Substitutions in a nanobody modelled against a Calditrichota DUF2480 protein

The starting design was a nanobody (VHH) whose three CDR loops lay against a DUF2480 family protein from Calditrichota. All structures and outcomes here came from computational prediction, and nothing was measured.

Target sequence: MRAILLCLRESVMSETRTMAPPIIVDITDFLEGGILREKAFREKLGQMDWEQFRDRKVIIKGCDKVPVPTWAYLMLAAHLAPYAKRLFWGEPCSAVPIYVRKD

Starting design: DVQLVESGGGLVQPGGSLRLSCAASGFTISLYAMGWFRQAPGKEREFIGAIRWSRDSTFYAVSVKGRFTISRDNSKNTLYLQMNSLRPEDTAVYYCAALRGSTRTGVPDAIYWGQGTLVTVSS

Co-folded model of the target and the binder:
């Protein structure tokens, strides 16, 4: 029952009290040798099973310690948007809403 | 059909080493975050560590950091857990799992689970 649990409860319980907890997609998970390489990143995104995110809240998490180009976050969001119910940027306690899928 | 099959468990002496394998079928492990969990008798399932979508991106629970190493061989579609400097407290059933997203607390977010393999560390 720490601040993280309280933040998740506030974020999830107020909007999706019967839904599963949000999924975090951390941009650092796509680094190769500590850097984000466009060709490798684009290939990985084209191969991923995006169905795993269907109807879930998804938070795209960045990293201040590694130079990540802005277009990388845009590509990630574009791939998530058809699947995620709600898409956020940031941290669980301070996530900024990006998109809500209409269906 | 999706299946994860752990192997390599057994009895090992304290201070010893053991390597667990998790063979995946029905999906490609390089496209998922993959993790290892363990459950000792009478205790809750404990997250051990994960390897993320990039091979360079691993992380571990404090209890095993420096002793356990997660790797995978994409050509064999197999995840590995190398366990060194084993202690009696490491005795548990070990499970591999395909994880949804990057969550480190993964138990409620696992997509697929293996059946488990028993590791006993005893003198």
């Amino acid at each position: 029952m720490r601040a993280i649990l309280l933040c998740l409860r506030e974020s999830v319980m107020s909007e999706t009290r019967t839904m599963a907890p949000p999924i975090i997609v951390d941009i650092t998970d796509f680094l190769e040798g500590g850097i984000l390489r466009e060709k490798a990143f684009r290939e990985k995104l084209g191969q991923m099973d995006w169905e795993q995110f269907r109807d879930r809240k998804v938070i795209i998490k960045g990293c201040d310690k590694v130079p990540v180009p802005t277009w990388a976050y845009l590509m990630l969001a574009a791939h998530l948007a058809p699947y995620a119910k709600r898409l956020f940027w940031g941290e669980p306690c301070s996530a900024v809403p990006i998109y809500v899928r209409k269906d | 059909d999706v299946q994860l099959v752990e192997s390599g468990g057994g009895l090992v002496q304290p201070g010893g080493s053991l390597r667990l394998s998790c063979a995946a079928s029905g999906f490609t492990i390089s496209l998922y975050a993959m993790g290892w969990f363990r459950q000792a008798p009478g205790k809750e399932r404990e997250f051990i560590g994960a390897i993320r979508w990039s091979r360079d991106s691993t992380f571990y629970a404090v209890s095993v950091k420096g002793r356990f190493t997660i790797s995978r061989d994409n050509s064999k579609n197999t995840l590995y857990l190398q366990m060194n400097s084993l202690r009696p407290e490491d005795t548990a059933v070990y499970y591999c799992a395909a994880l949804r997203g990057s969550t480190r607390t993964g138990v409620p977010d696992a997509i697929y689970w293996g059946q488990g393999t028993l590791v006993t560390v005893s003198s």

Numbering is sequential along each chain and follows no antibody scheme. In CDR1, L31 rested on target Q47 and Y32 hydrogen-bonded to target D49. CDR2 gathered around target D29: R52 formed a salt bridge with it, S54 bonded to its backbone, and W53 covered it along with target V25, F30 and M48. In CDR3, S102 paired with the target strand at I24, while R100, G101 and I111 met target Q52, and D109 formed a salt bridge with target R56. Each round modified the best design so far, called the working design, and was compared with it.

Round 1. S54->L in CDR2 was predicted to be beneficial. Serine had hydrogen-bonded to the backbone of target D29 and L31, whereas leucine lay against target D29, F30 and M48, probably burying more nonpolar surface. The salt bridge to D29 passed from binder R52 to R55, and binder W53 gained a hydrogen bond to the same residue. The variant became the working design.

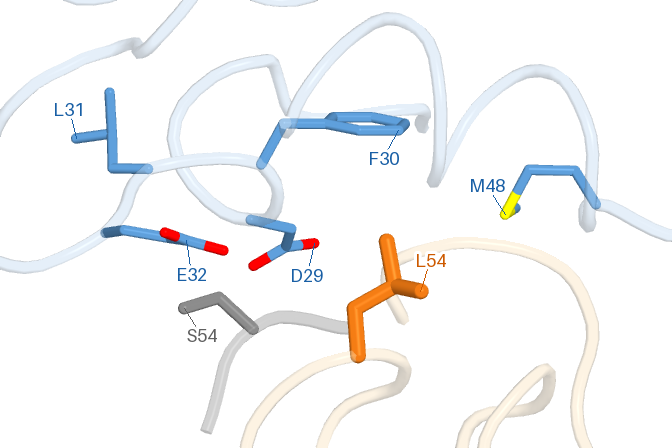
S54->L with target D29, F30 and M48, showing the old side chain in gray, the new one in orange and target residues in blue. Only one of the repeated predictions is pictured each time, with dashes for its possible hydrogen bonds; a bond that most other predictions lack is treated as absent in the text.

Round 2. R100->F in CDR3 lowered computed binding. Arginine had touched target I23 and hydrogen-bonded to the backbone of target Q52. With phenylalanine the nanobody took a different pose, its new ring against target I24 and P92. The hydrogen bond may have helped set the earlier orientation, so that arginine was useful despite the nearby positive charge of target R56. R100 stayed.

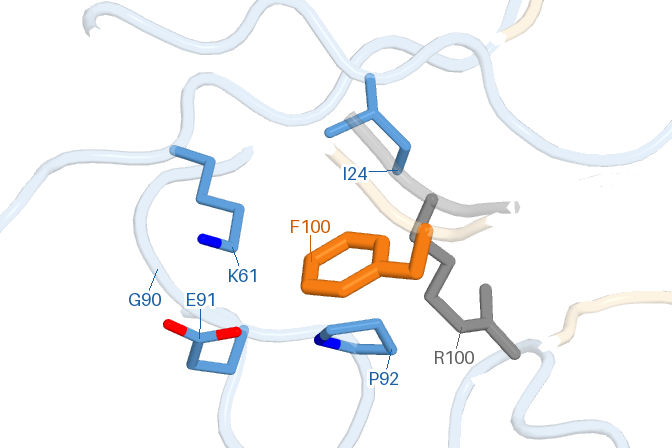
R100->F near target I24 and P92, with the old binder laid onto the new pose.

Round 3. P108->E in CDR3 underperformed in silico and was set aside. Neither residue made a steady contact with the target. Binder S102 and R104 gained hydrogen bonds to the backbone of target I24 and P22, respectively, so the contacts did not explain the decline.

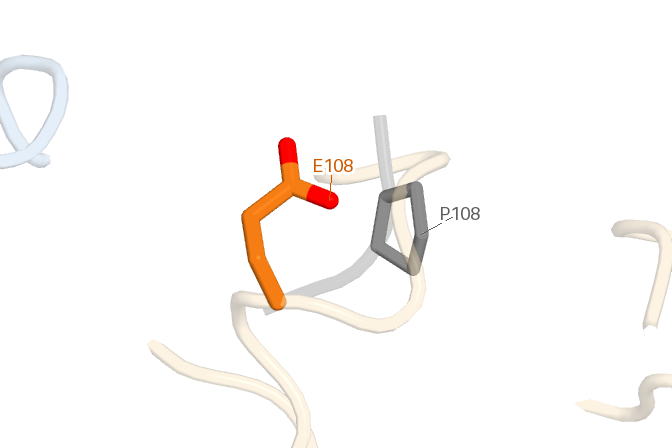
P108->E, with the old binder laid onto the new pose and no target residue close enough to draw.

Round 4. R104->G together with P108->E was predicted to stabilize the complex, and both were kept. R104 had only grazed target I24, and glycine made no lasting contact. E108 now lay against target P21, and binder R52 formed salt bridges with target D26 and D29. Since P108->E alone had been unfavorable, glycine made the difference in this background, perhaps by letting CDR3 settle differently.

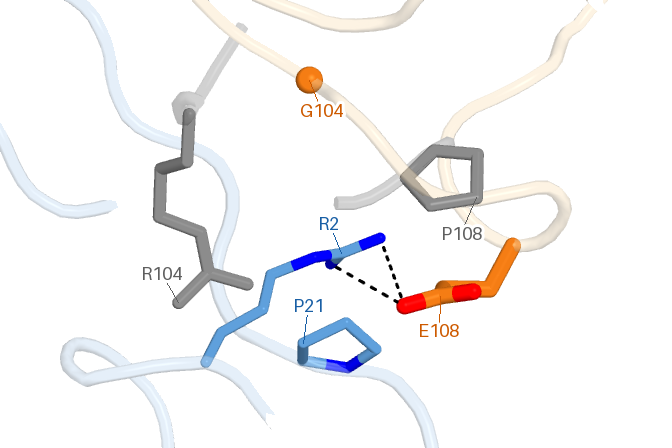
R104->G and P108->E near target R2 and P21, with the old binder superposed on the new pose.

Round 5. With I29->F, L54->S and T103->F, computed binding went up. Binder position 29 had no steady target contact before or after. S54 gave up leucine's contact with target F30 but hydrogen-bonded to target D29. Where T103 had brushed target I24, F103 spread over target M1, I24 and D26. Elsewhere, binder R52 gained a hydrogen bond to target T28, while binder Y32 lost hold of target D49. The ring at 103 was a plausible source of the gain, but no substitution was isolated. All three were carried forward.

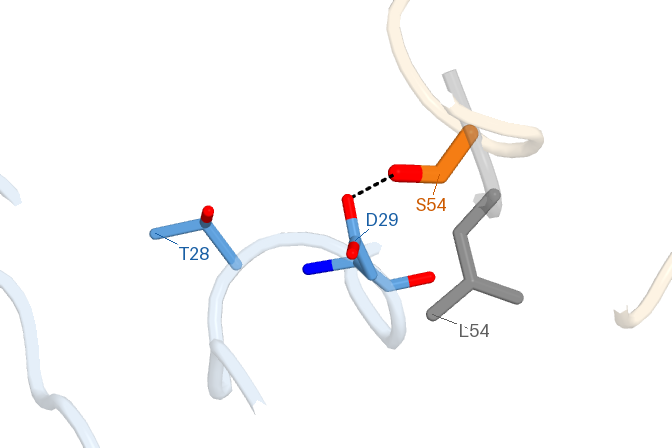
L54->S beside target T28 and D29, with the old binder laid onto the new pose.

Round 6. F59->I with L99->H was expected to hurt, and neither was adopted. In CDR2, F59 had reached target M1 and L5, while isoleucine reached only M1. Position 99 in CDR3 hardly met target Q52 in either form. The salt bridge from binder D109 to target R56 and the bond from binder S54 to the target D29 backbone also disappeared. Either substitution could have been responsible.

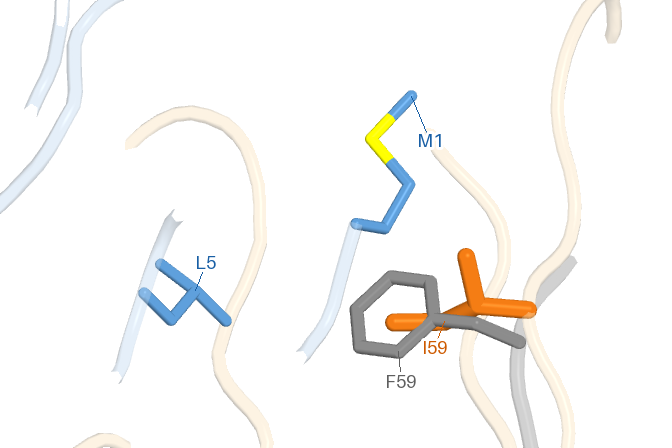
F59->I with target M1 and L5.

Round 7. I111->K in CDR3 outperformed the working design in silico and replaced it. Lysine lay against target Q52 as isoleucine had, and binder Y32 recovered its hydrogen bond to target D49 while settling against D49 and Q52. A positive charge may have suited the acidic surroundings of target D49 and E51, although K111 formed no salt bridge in this model.

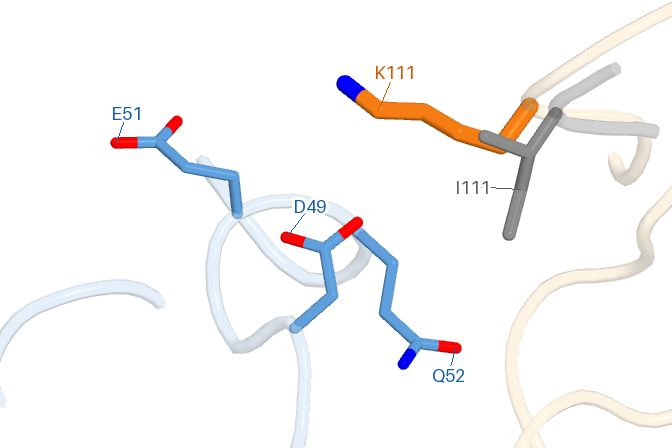
I111->K beside target D49, E51 and Q52.

Round 8. F59->N with R100->E was predicted to be strongly deleterious, and the pair was dropped. No reliable pose emerged, so new contacts could not be read. F59 had covered target M1, and R100 had engaged target I23 and Q52. Glutamate might have been expected to suit target R56, but its side chain cannot donate a hydrogen bond to a backbone carbonyl, and target D49 and E51 may have repelled it.

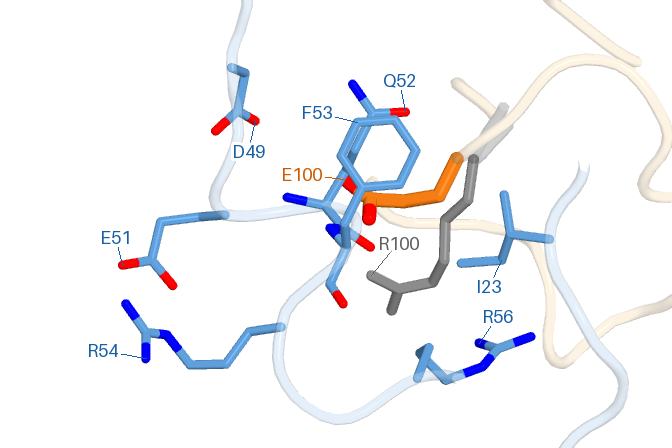
R100->E laid onto the earlier pose, among target I23, D49, E51, Q52 and R56.

Round 9. Y32->Q in CDR1 sent computed binding down sharply. Tyrosine had hydrogen-bonded to target D49 and leaned on D49 and Q52, whereas glutamine held no steady contact. Though also a hydrogen-bond donor, it probably lacked the ring's reach and flat surface. Binder L31, R52 and F103 each lost some packing, and a new salt bridge from binder K111 to target D49 did not compensate. Y32 was retained.

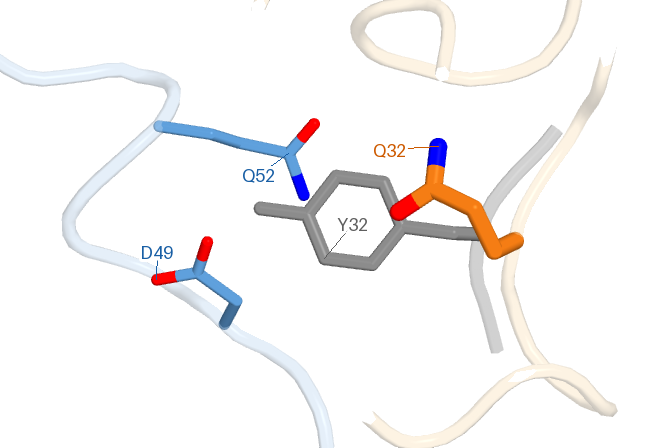
Y32->Q with target D49 and Q52.

Round 10. R100->F with F103->S was predicted to destabilize the complex greatly. F100 lay against target I23, Q52 and R56 but lacked arginine's hydrogen bond to the Q52 backbone. S103 only skimmed target I24, where phenylalanine had covered M1, I4, I24 and D26. Binder E108 and D109 also lost their polar links to target R56. Losses of both packing and polar contacts probably contributed, and the working design stood.

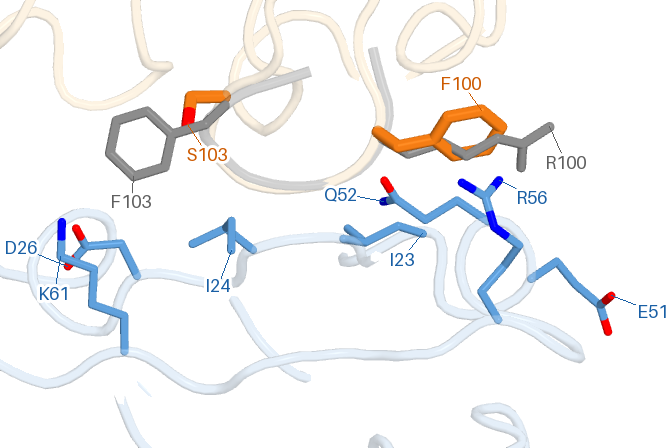
R100->F and F103->S with target I23, I24, D26, Q52 and R56.

Round 11. S102->K in CDR3 was expected to hurt severely, and the nanobody could not be placed with confidence. Serine had paired backbone to backbone with target I24 and hydrogen-bonded to the D26 backbone and to D29. So close a fit against the strand probably left no room for lysine, however attractive the nearby aspartates. Serine stayed.

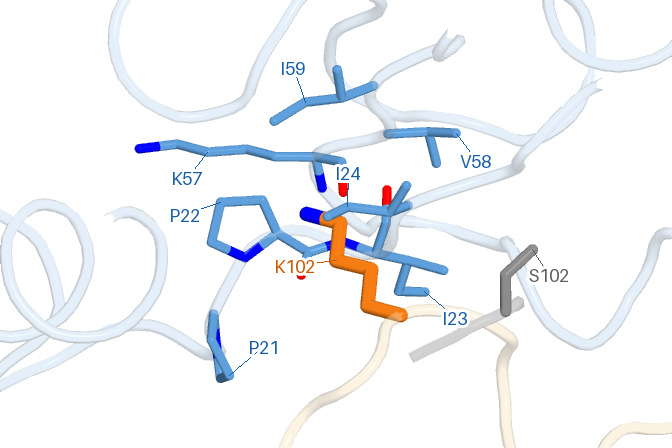
S102->K laid onto the earlier pose, near target P22, I23, I24 and K57.

Round 12. The combination of G101->W, F103->V and D109->W underperformed by a wide margin in silico and was discarded. It gave no dependable pose. Previously, the G101 backbone had bonded to target Q52, F103 had covered the patch around target I24, and D109 had paired with target R56. Crowding at 101, reduced coverage at 103 and the missing charge at 109 were all possible causes.

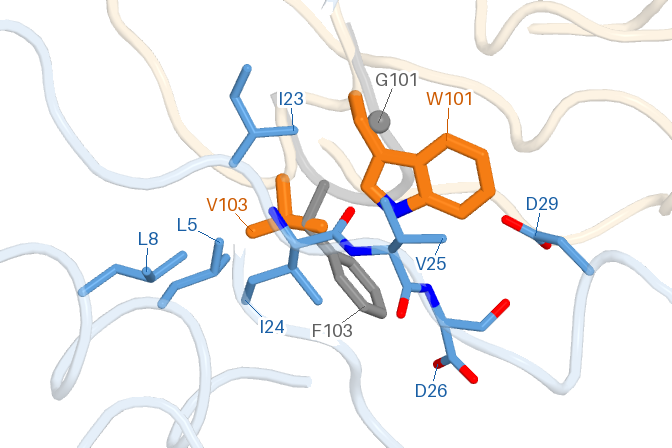
G101->W and F103->V laid onto the earlier pose, with target L5, I23, I24 and D26.

Round 13. With S54->Y, S57->P and F103->L, computed binding fell steeply. Y54 exchanged serine's hydrogen bond to target D29 for one to the target G34 backbone, and rested on target D29 and L31. Position 57 remained without steady contact. L103 kept target I24 but lost M1, I4 and D26. That smaller footprint may have mattered, as may a proline constraining CDR2, where R52 lost its packing on target D29. None was kept.

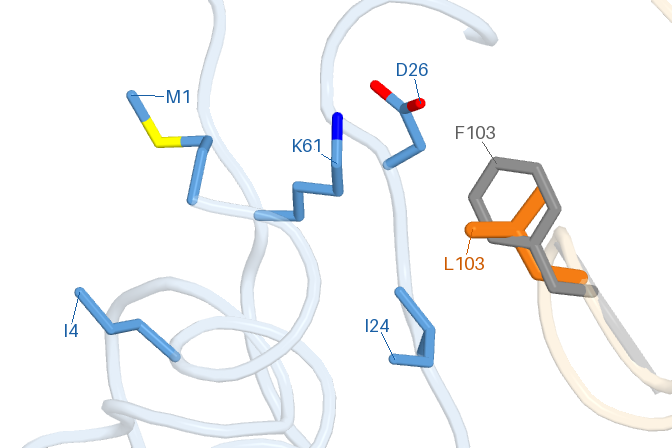
F103->L with target M1, I4, I24 and D26.

Round 14. R52->H with S54->R was predicted to be highly deleterious and yielded no trustworthy pose. R52 had formed salt bridges with target D26 and D29 and a hydrogen bond with T28, while S54 had bonded to target D29. Histidine is shorter and mostly uncharged, and an arginine two positions along apparently could not stand in. The working design was unchanged.

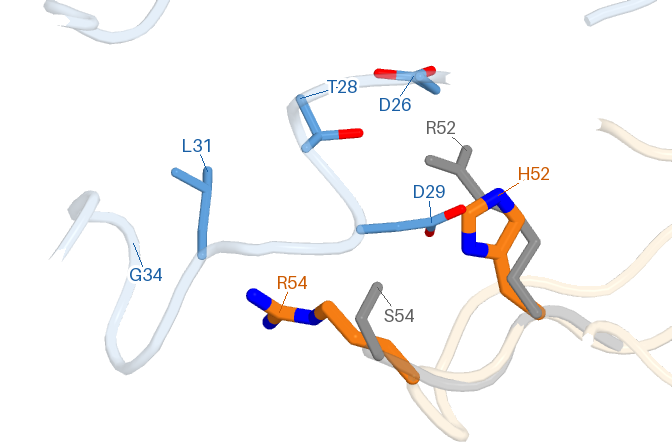
R52->H and S54->R laid onto the earlier pose, beside target D26, T28 and D29.

Round 15. L31->H with G101->R was predicted to destabilize the complex severely, leaving its geometry uncertain. Binder L31 had nestled against target K44, Q47 and M48, where a polar ring may have fitted poorly. G101 had approached target Q52 through its backbone, possibly too closely to admit a long side chain. The effects could not be separated, and both substitutions were dropped.

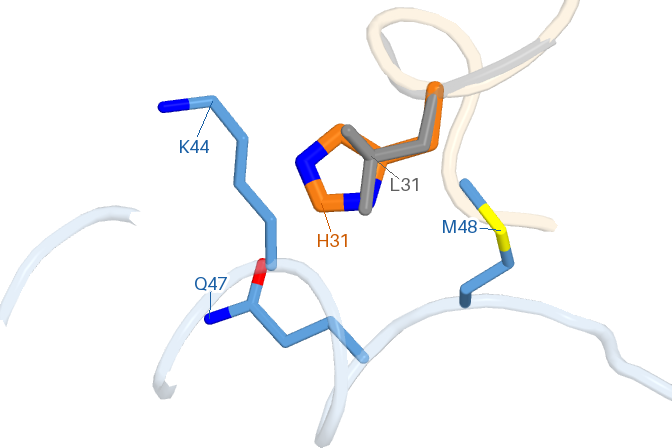
L31->H laid onto the earlier pose, with target K44, Q47 and M48.

Round 16. R100->F with K111->I greatly reduced computed binding and was not adopted. Both original residues had lain against target Q52, and the variant had no well-defined pose. The direction agreed with rounds 2 and 7, which had favored arginine and lysine individually. Removing both positive charges near target D49 and E51 may have compounded the cost.

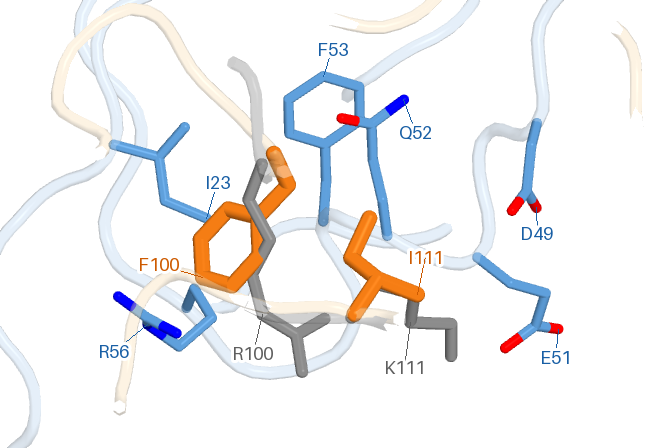
R100->F and K111->I laid onto the earlier pose, near target I23, D49, E51 and Q52.

Round 17. R52->V alone was expected to hurt badly. No confident placement was found, and a short nonpolar side chain could not have reproduced arginine's salt bridges to target D26 and D29 or its hydrogen bond to T28. This single substitution supported the inference that R52 anchored CDR2 on the acidic patch. Arginine was retained.

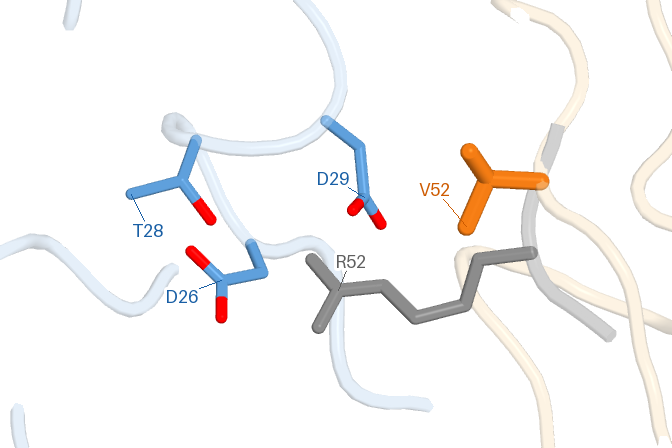
R52->V with target D26, T28 and D29.

Round 18. R100->F, G101->I and K111->I together underperformed heavily in silico and were set aside. All three positions had contacted target Q52, and the variant could not be reliably positioned. Round 16 had already fared very poorly with glycine in place, so little could be inferred about I101 itself.

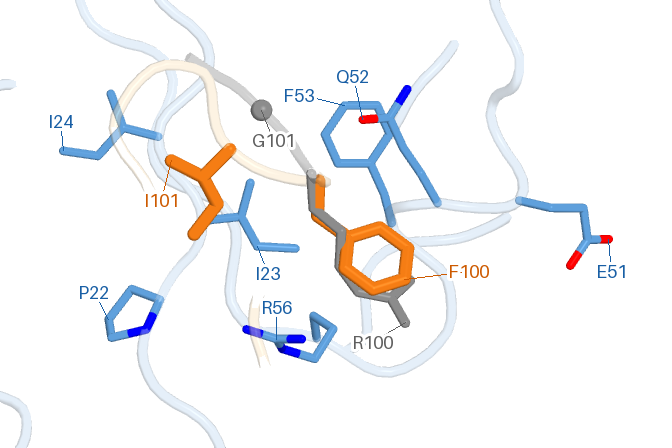
R100->F and G101->I laid onto the earlier pose, with target I23, I24, Q52 and R56.

The best design overall was the working design from round 7, whose predicted binding was far better than that of the start and whose interface was modelled with confidence. It carried I29->F, T103->F, R104->G, P108->E and I111->K, with position 54 back at serine.

Final design: DVQLVESGGGLVQPGGSLRLSCAASGFTFSLYAMGWFRQAPGKEREFIGAIRWSRDSTFYAVSVKGRFTISRDNSKNTLYLQMNSLRPEDTAVYYCAALRGSFGTGVEDAKYWGQGTLVTVSS

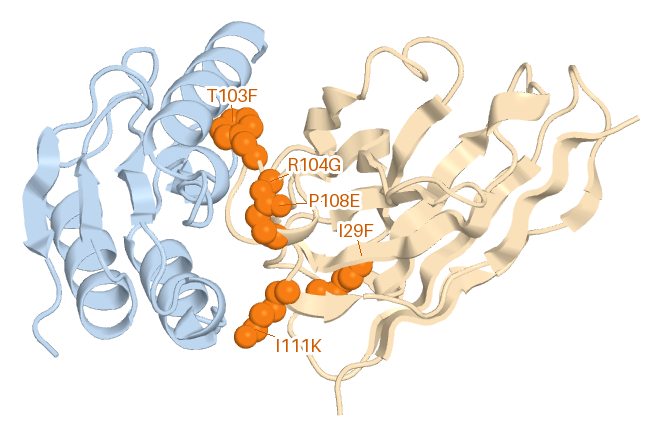
The whole final complex, with the target in pale blue, the binder in pale orange and side chains that differ from the start as orange spheres.

Against this target, the predictions favored a binder that combined charge pairing with a close backbone fit. The clearest evidence came from single substitutions. Binder position 52 called for a long cationic side chain facing target D26 and D29, position 102 for a small polar one against the target strand at I24 to D26, and position 32 for a hydrogen-bonding aromatic at target D49 and Q52. Beside target Q52, arginine was preferred to phenylalanine at binder 100, and lysine to isoleucine at 111.

Combined substitutions suggested, less firmly, a broad aromatic at binder 103 over target M1, I4 and I24, glycine at 101, nonpolar side chains at 31 and 59, and an acid at 109 opposite target R56. Glutamate at 108 was favored only alongside glycine at 104. Position 54 accommodated serine or leucine, with leucine ahead in the only direct comparison. Binder W53 covered target F30 and M48 but was never varied.

The predictions argued against adding bulk at binder 101 or 102, removing the rings at 32 or 103, and giving up the arginines at 52 or 100. A nearby opposite charge on the target was not enough to justify a substitution that disturbed an existing hydrogen-bonded fit.